Mutation trials on a minibinder for a CENP-V/GFA domain-containing protein

The target was a CENP-V/GFA domain-containing protein from Nitrospirota.

Target sequence: MCMATEIRCTCGSKSASLHFRDNILSDQAVGKLYCPDCASGIRFDPSRMVVDNGWVIEYDMDIVHFMGHKIPGPRVTPDLLFDEGYCTWNGIYPGDHIDSVKEREQIVALMKTNPARYIQEMKSWVQQRMARLQCEGWRKAKNGDAPCG

Starting minibinder: QYTYFEGFDYHFINKEDPARRKILKEAEKVLGIDLEEYKDEIYLSIEKDKDGDLYVVLSIIFGDVVPDIILAKLSPEEALEYAGEELKEEYFN

Folding the sequences together gives this model.
Amino acid sequence: MCMATEIRCTCGSKSASLHFRDNILSDQAVGKLYCPDCASGIRFDPSRMVVDNGWVIEYDMDIVHFMGHKIPGPRVTPDLLFDEGYCTWNGIYPGDHIDSVKEREQIVALMKTNPARYIQEMKSWVQQRMARLQCEGWRKAKNGDAPCG
Amino acid sequence: QYTYFEGFDYHFINKEDPARRKILKEAEKVLGIDLEEYKDEIYLSIEKDKDGDLYVVLSIIFGDVVPDIILAKLSPEEALEYAGEELKEEYFN
């Protein structure tokens, strides 16, 4: 189990937990985090920023260059860092690592007493969760079959 | 969380191992479910708990989550039968 690395928004009232694939980067690679309210007031710069559903991560690209020499490819971009998992949310969205555990608590409780129901409810929950998160606009949410709405 | 004794957190049973089919058939009987639907998403492992007891564990990939089900407690002899030479060296050397 990876330790959660939490970064606060510049406003101080919101935060996100981050994941660092293969521990190549760390929270030092994050210059600033902007929640959707704070992100509305910044000028987006794709050379050092990535956006996901209103949230913006501003990477410190000097530190990324220094720490990330093991990242494959000739060009390391903010989109690559985020989409390939080198510095991205811990889960699908900023609070997901905590929320998802709470959402499935009752399903997990079924494992010992009703394993068939546990499996079916977990499958249904994951499918509905991915459809919901895709409709909410999260980049990391994979294809759900249900239409948005 | 499952953790093998030092040097081995999990030992996965190879998808091509003949024991895999036997374990899955027994799992279907014990769980009362048809596992064929999940055949490409199932992993089997041998795991050791904090007291040193060995278990065969079934994991199913459902998108971004991987639920685990403890199928059975194993004797050391049963665990070696399924896990091959690597686990044998961990337990007896």
């Amino acid at each position: 189990m990876c330790m959660a690395t939490e970064i606060r928004c510049t406003c101080g009232s919101k935060s996100a937990s981050l994941h660092f694939r293969d521990n190549i980067l760390s929270d030092q690679a994050v210059g600033k985090l902007y929640c959707p309210d704070c992100a509305s007031g910044i000028r987006f710069d794709p050379s050092r920023m990535v956006v996901d559903n209103g949230w913006v991560i501003e990477y410190d690209m000097d530190i990324v260059h220094f720490m990330g020499h093991k990242i494959p490819g000739p060009r390391v971009t903010p989109d690559l860092l985020f989409d390939e998992g080198y510095c991205t949310w811990n889960g699908i969205y900023p609070g997901d690592h905590i929320d998802s555990v709470k959402e499935r608590e009752q399903i997990v409780a079924l494992m010992k007493t009703n394993p068939a129901r546990y499996i079916q409810e977990m499958k249904s929950w994951v499918q509905q969760r991915m459809a919901r998160l895709q409709c909410e606009g999260w980049r990391k949410a994979k294809n759900g079959d249900a239409p948005c709405g | 969380q499952y953790t093998y004794f030092e040097g081995f957190d999990y030992h996965f049973i190879n998808k091509e191992d003949p024991a895999r089919r036997k374990i899955l058939k027994e799992a279907e009987k014990v769980l009362g479910i048809d596992l064929e639907e999940y055949k490409d998403e199932i992993y089997l492992s041998i795991e050791k708990d904090k007291d040193g007891d060995l278990y065969v564990v079934l994991s199913i990939i459902f998108g971004d989550v991987v639920p685990d089900i403890i199928l059975a407690k194993l004797s050391p002899e049963e665990a070696l039968e399924y896990a091959g030479e690597e686990l044998k060296e961990e337990y007896f050397n």

All structures and binding outcomes here were computed predictions, and none was measured.

Trial 1. V65F reduced predicted binding relative to the starting design, which served as the parent. The binder's V65, in strand 4, had rested against W125 and V126 on a target helix. With phenylalanine there, the complex could not be modelled reliably. Both side chains are hydrophobic, so the likelier problem was shape: a ring may have been too bulky for a space that suited a short, branched residue.

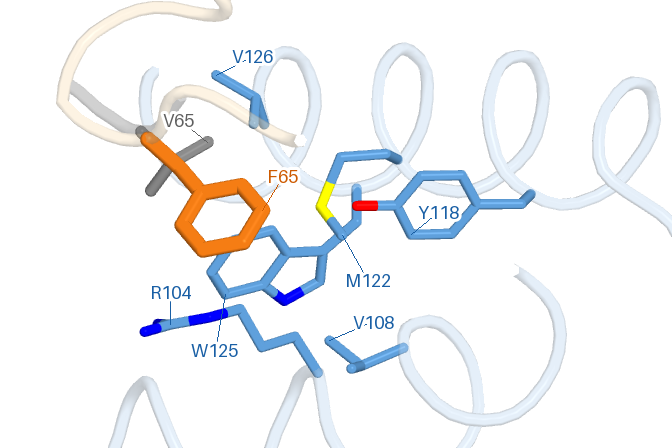
V65F beside target residues M122, W125 and V126, with the old side chain in gray, the new one in orange and the target's residues in blue. In every panel, a dashed line is a polar contact in that particular model; the text follows the consensus of the predictions, so the two can differ.

Trial 2. F62E+P67I+D68A was expected to be a much weaker binder. In the parent, F62 of strand 3 lay across the target's I119, M122, K123 and V126, while P67 of strand 4 met the target's Y118 and M122. The binder's D68 only grazed target residues M111 and Y118. The variant had no dependable placement. Putting a carboxylate on a largely nonpolar patch was a plausible cause, though the three mutations could not be separated.

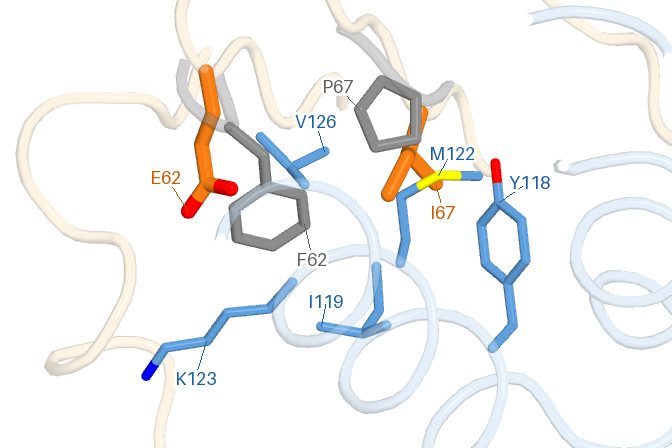
F62E and P67I, laid onto the parent's pose, with target residues Y118, I119, M122, K123 and V126.

Trial 3. With F62Y alone, predicted binding was sharply reduced. Tyrosine kept the ring that had covered the target's I119, M122, K123 and V126 and added only a hydroxyl, yet the binding mode became uncertain. This suggested a close-fitting site with little room for an extra atom, or no partner to repay the cost of burying a polar group.

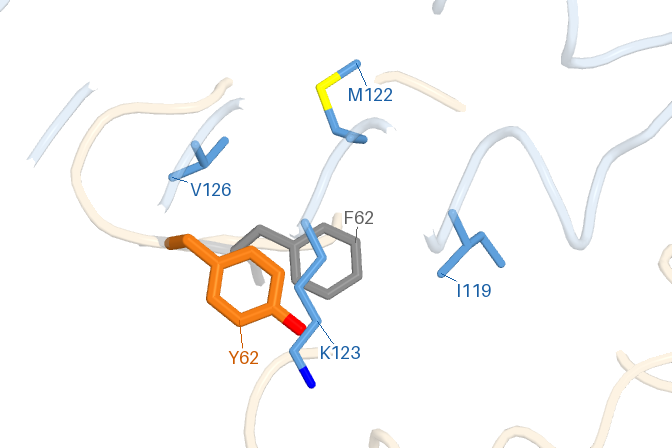
F62Y with target residues I119, M122, K123 and V126.

Trial 4. D64E gave a weaker predicted binder. From a binder loop, D64 had formed a salt bridge with the target's R129 and touched its M130, while sitting near the like-charged target residue D96. Glutamate preserved the charge but yielded no trustworthy complex. Its extra methylene may have moved the carboxylate out of line with the arginine or closer to the repelling aspartate.

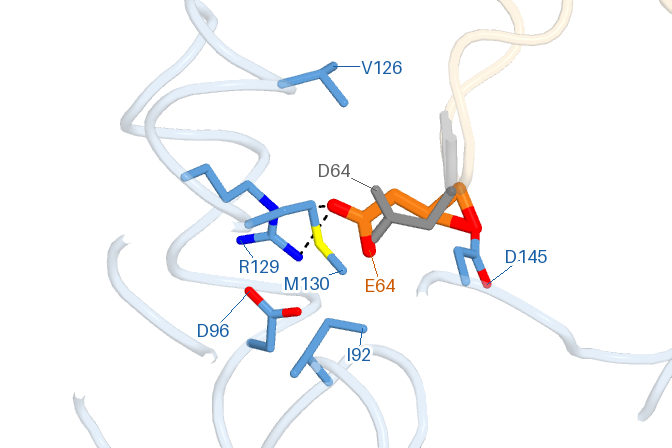
D64E with target residues D96, R129 and M130.

Trial 5. For Y38W+P67T+I69M, predicted binding was reduced. The binder's loop residue Y38 had leaned on the target's I119 and K123. In binder strand 4, P67 had contacted the target's Y118 and M122, and I69 its Y118 and I119. A larger ring, a polar group and a more flexible chain thus arrived together around one helix face. The resulting model was too uncertain to show which mattered.

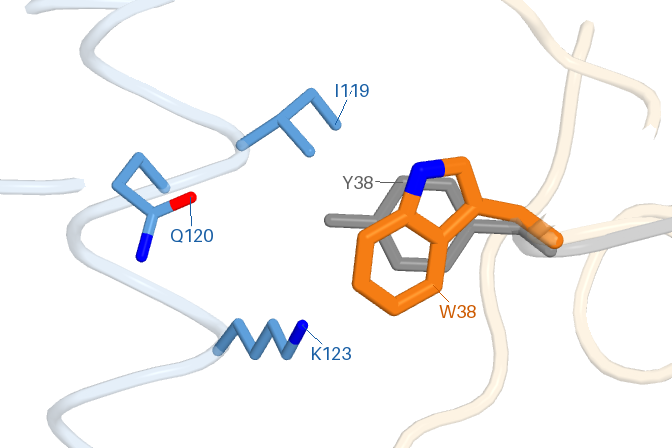
Y38W, laid onto the parent's pose, with target residues I119, Q120 and K123.

Trial 6. I69F was expected to bind more weakly than the parent. The binder's isoleucine had nestled against the target's Y118 and I119, and the phenylalanine variant could not be positioned with confidence. As at binder position 65, hydrophobicity alone seemed insufficient. A flat ring probably fitted this spot less well than the branched aliphatic chain.

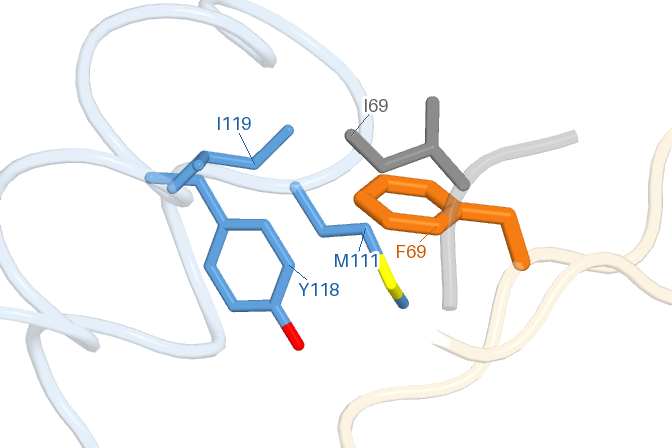
I69F with target residues M111, Y118 and I119.

Trial 7. F62K+I69V greatly reduced predicted binding, and no reliable arrangement of the chains emerged. Lysine replaced the binder's F62 ring with a flexible cation where the ring had touched the target's K123 and its nonpolar neighbors. Valine shortened the binder side chain facing the target's Y118 and I119. Either could have contributed, although the result agreed with the sensitivity of binder position 62 in trial 3.

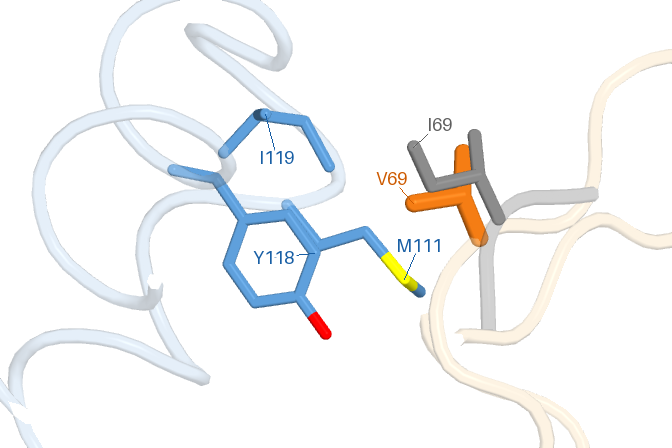
I69V, laid onto the parent's pose, with target residues M111, Y118 and I119.

Trial 8. D68V+I70P improved predicted binding. In binder strand 4, D68 had only brushed the target's M111 and Y118, and I70 had made no consistent contact. Now V68 formed a backbone hydrogen bond to the target's Y118, and P70 lay against its M111. Removing a charge near nonpolar surface and stiffening the chain with proline may both have helped seat the strand, but neither mutation was tested alone. This variant became the parent.

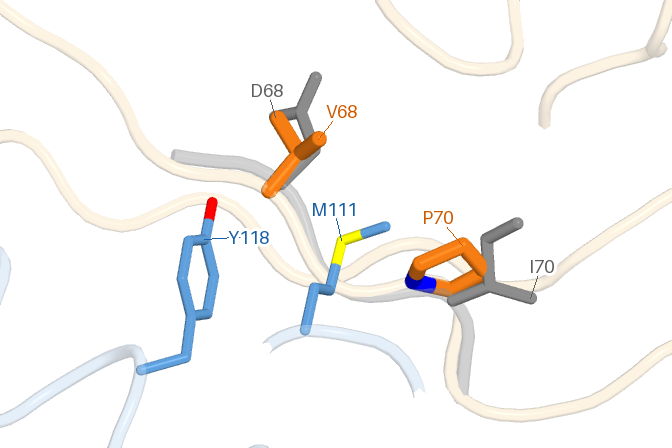
D68V and I70P with target residues M111 and Y118.

Trial 9. Y4A+L31Y+Y38R made a far weaker predicted binder. Trimming the binder's loop residue Y4 removed its contact with the target's M111. In binder helix 1, Y31 touched the target's P115 just as leucine had. The binder's R38 gave up the tyrosine's contacts with target residues I119 and K123 and put a positive charge near that lysine. Elsewhere, the binder's P67 reached the target's I119, but its I33 left the target's A116 and its E37 lost a salt bridge to the target's K123. Lost nonpolar contact and charge repulsion probably combined.

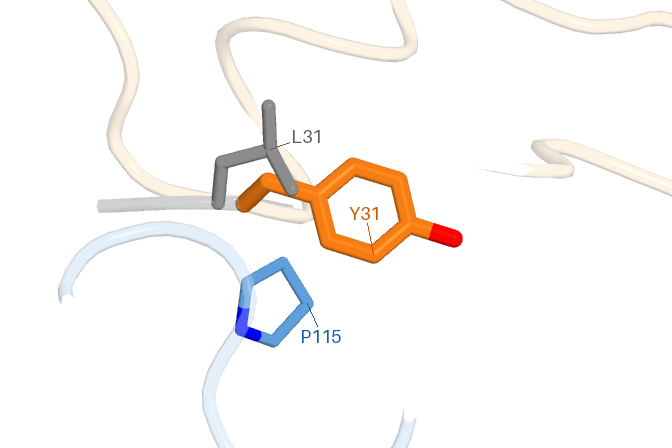
L31Y with target residue P115.

Trial 10. Predicted binding dropped steeply with Y4L+I69W. The binder's Y4 had touched the target's M111, and its I69 had met the target's Y118 and I119. The variant's model was too doubtful for new contacts to be read. Crowding by tryptophan would fit the result for I69F, but a cost from replacing the tyrosine could not be excluded.

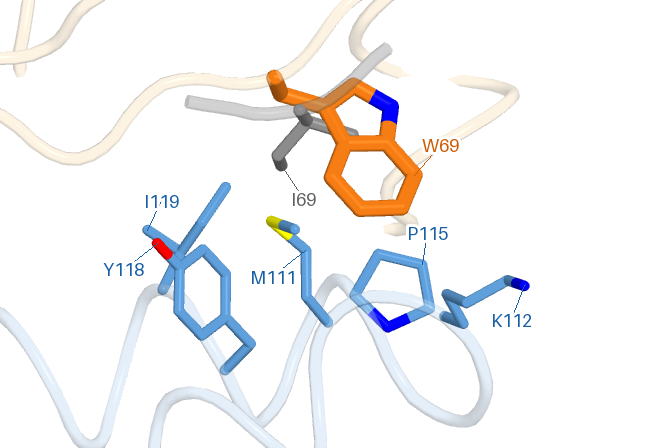
I69W with target residues M111, P115, Y118 and I119.

Trial 11. I60F was expected to be a stronger binder. At this position in binder strand 3, both isoleucine and phenylalanine contacted the target's I119, and the broader ring may have filled the space better. The surroundings also adjusted: the binder's I33 gained contact with the target's P115, and its V65 with the target's R104. The salt bridge to the target's K123 passed from the binder's E37 to its E41, and the binder's Y38 stopped touching that lysine. I60F was carried forward with D68V+I70P as the new parent.

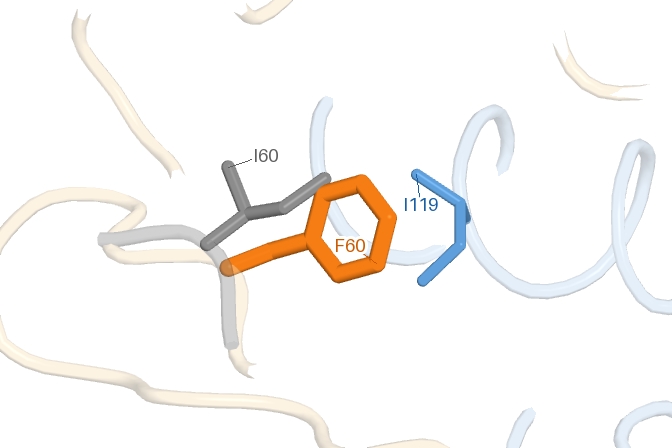
I60F with target residue I119.

Trial 12. L31F+F62Y left predicted binding much reduced. The binder's L31 had sat against the target's P115, and its F62 against the target's I119, M122, K123 and V126. The variant found no convincing placement. F62Y had caused a large loss on its own in trial 3 and probably did so again, leaving the effect of L31F unknown.

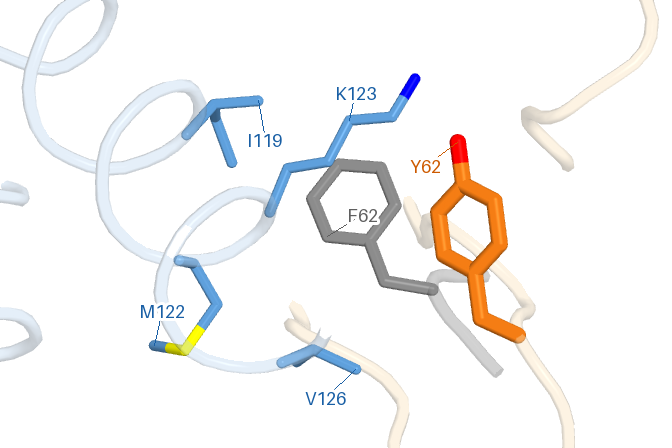
F62Y, laid onto the parent's pose, with target residues I119, M122, K123 and V126.

Trial 13. With I33S, the design was expected to be a weaker binder. The binder's loop residue I33 had covered the target's P115 and A116, whereas serine held no lasting contact, and the binder shifted. Its V30, L31 and D64 picked up contacts with the target's P115, A116 and M130, respectively, while its V65 lost the target's R104. The isoleucine appeared to steady this edge of the interface in a way that a small polar residue could not.

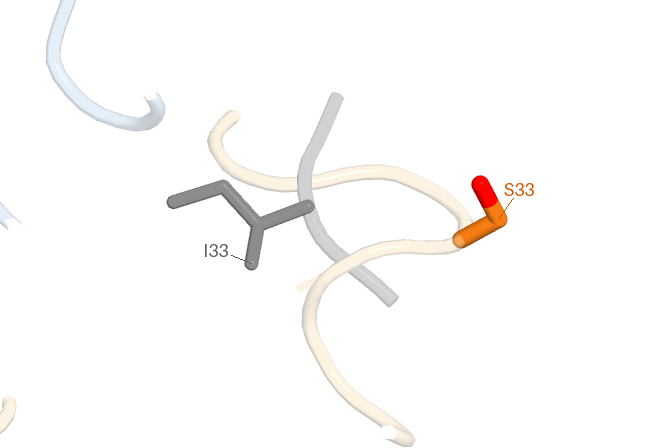
I33S, with the old binder laid onto the new pose and no target residue close enough to be drawn.

Trial 14. E47F+V68P reduced predicted binding by a large margin. The binder's E47, in strand 2, had made no regular contact with the target, while its V68 had supplied the backbone hydrogen bond to the target's Y118. The new complex was not predicted with confidence, so contacts did not explain the loss. Either mutation might have disturbed the binder's own strands.

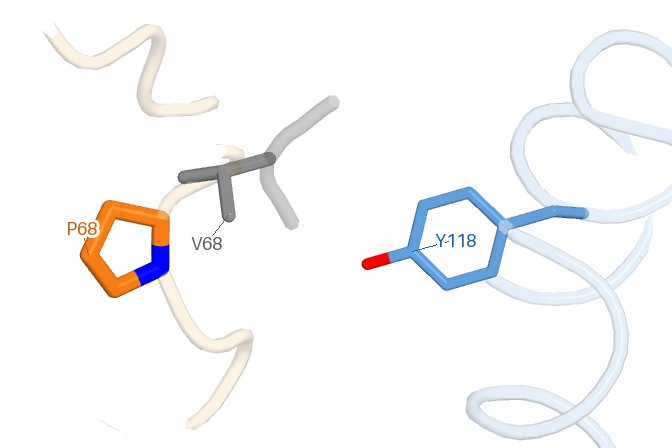
V68P with target residue Y118.

Trial 15. E41W+D64Y+I69V was expected to be a considerably weaker binder. In the binder's loops, W41 lay against the target's K123 in place of a salt bridge, and Y64 gave up the salt bridge to the target's R129. The tyrosine instead touched target residues I92, D96 and M130 and hydrogen-bonded to D96 and R129. The binder's V69 lost the target's I119 and only skimmed its M111 and Y118, and the binder's P67 also left I119. The added contacts apparently did not offset the lost charge pairs and looser fit of strand 4.

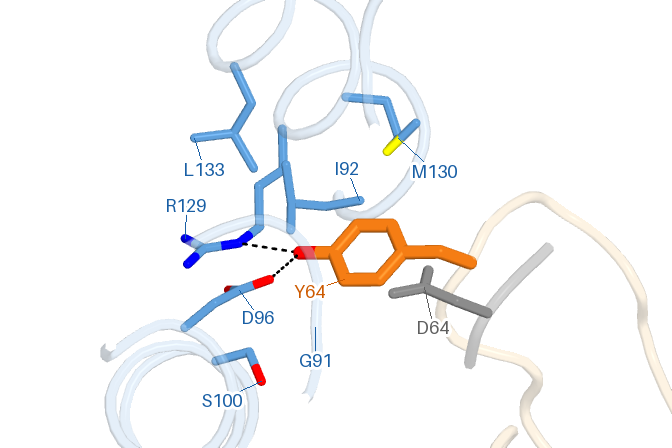
D64Y with target residues I92, D96, R129 and M130.

Trial 16. Under E41F+F60L, predicted binding was reduced. The binder's F41 rested on the target's K123 but could not pair with its charge, and L60 still reached the target's I119 with a smaller side chain. The binder's D64 gained contact with the target's M130, while its I33 and P67 lost the target's P115 and I119, respectively. Losing the salt bridge, the ring at binder position 60, or both could have accounted for the decline.

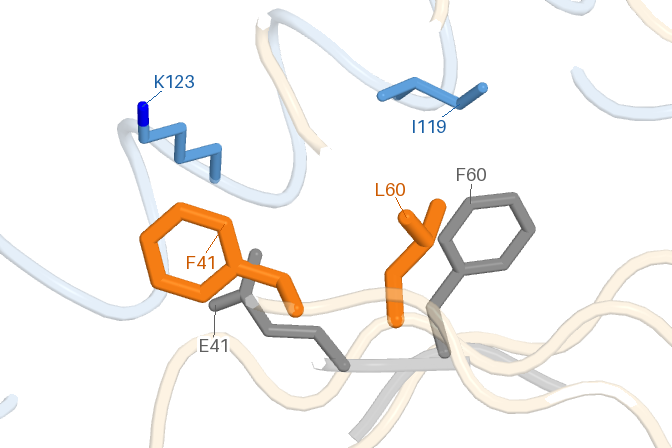
F60L and E41F with target residues I119 and K123.

Trial 17. E41W+F60M produced a much weaker predicted binder, with no well-defined position on the target. It again removed both the binder's acidic partner for the target's K123 and the ring against the target's I119. Flexible methionine may have been a poor substitute for that ring, but its effect could not be distinguished from the tryptophan's.

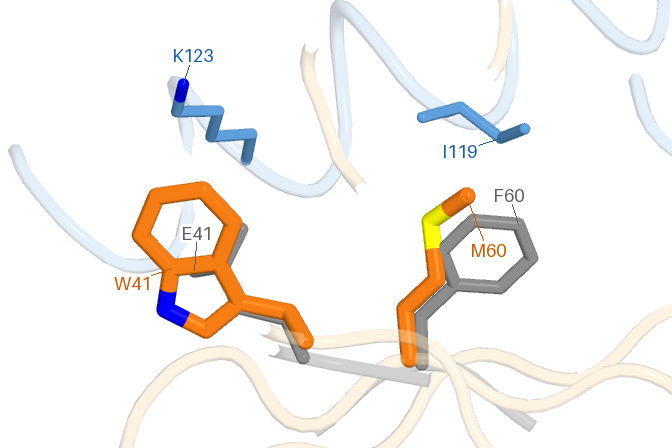
F60M and E41W with target residues I119 and K123.

Trial 18. G63I+P67A+V68P improved predicted binding and was kept. The binder's loop residue G63 had made no steady contact, whereas I63 reached the target's V126 and M130. In binder strand 4, A67 retained the target's Y118 and M122 but lost I119, and P68 kept the backbone hydrogen bond to Y118. The added hydrophobic contact was a plausible source of the gain, although no variant isolated it. Proline at binder position 68 was tolerated here, suggesting that the loss in trial 14 involved E47F or the different neighboring residues.

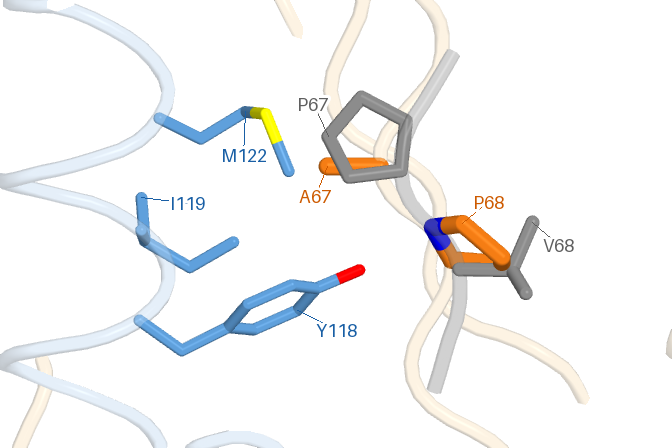
P67A and V68P with target residues Y118, I119 and M122.

The trial 18 variant was the best design overall. It differed from the start by I60F+G63I+P67A+D68P+I70P, had a confidently modelled interface, and was expected to be a much stronger binder.

Final sequence: QYTYFEGFDYHFINKEDPARRKILKEAEKVLGIDLEEYKDEIYLSIEKDKDGDLYVVLSFIFIDVVAPIPLAKLSPEEALEYAGEELKEEYFN

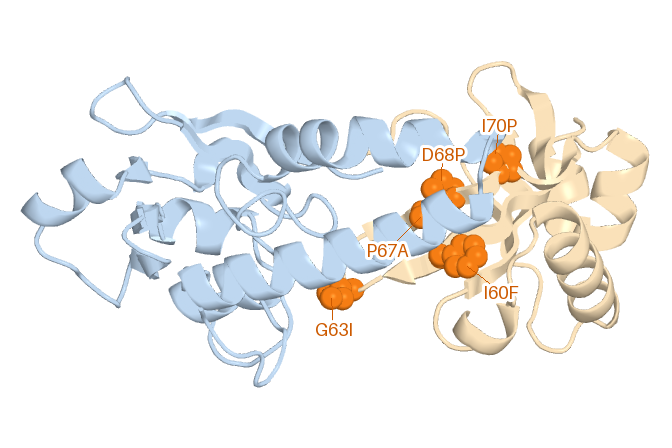
The whole final complex, with the target in pale blue, the binder in pale orange and the side chains that differ from the start as orange spheres.

For this target, the predictions favored close nonpolar coverage of the helical surface from its P115 to M130. On the binder, that meant phenylalanine at 60 against the target's I119 and at 62 across its I119, M122, K123 and V126, with branched aliphatic residues at 33, 65 and 69. The binder's L31 and Y38 added contacts with the target's P115 and I119. Favored only as parts of combinations were the binder's I63 against the target's V126 and M130, a small A67, P68 with its backbone bond to the target's Y118, and P70 against the target's M111. At the edges, the best predicted design kept the binder's E41 paired with the target's K123 and the short D64 paired with its R129.

The predictions argued against a hydroxyl on the binder's ring at 62, phenylalanine at 65 or 69, serine at 33 and a longer acid at 64. Less directly, since these came with other mutations, they disfavored a charge at binder position 62, a cation near the target's K123, and trading the salt bridges for aromatic contacts.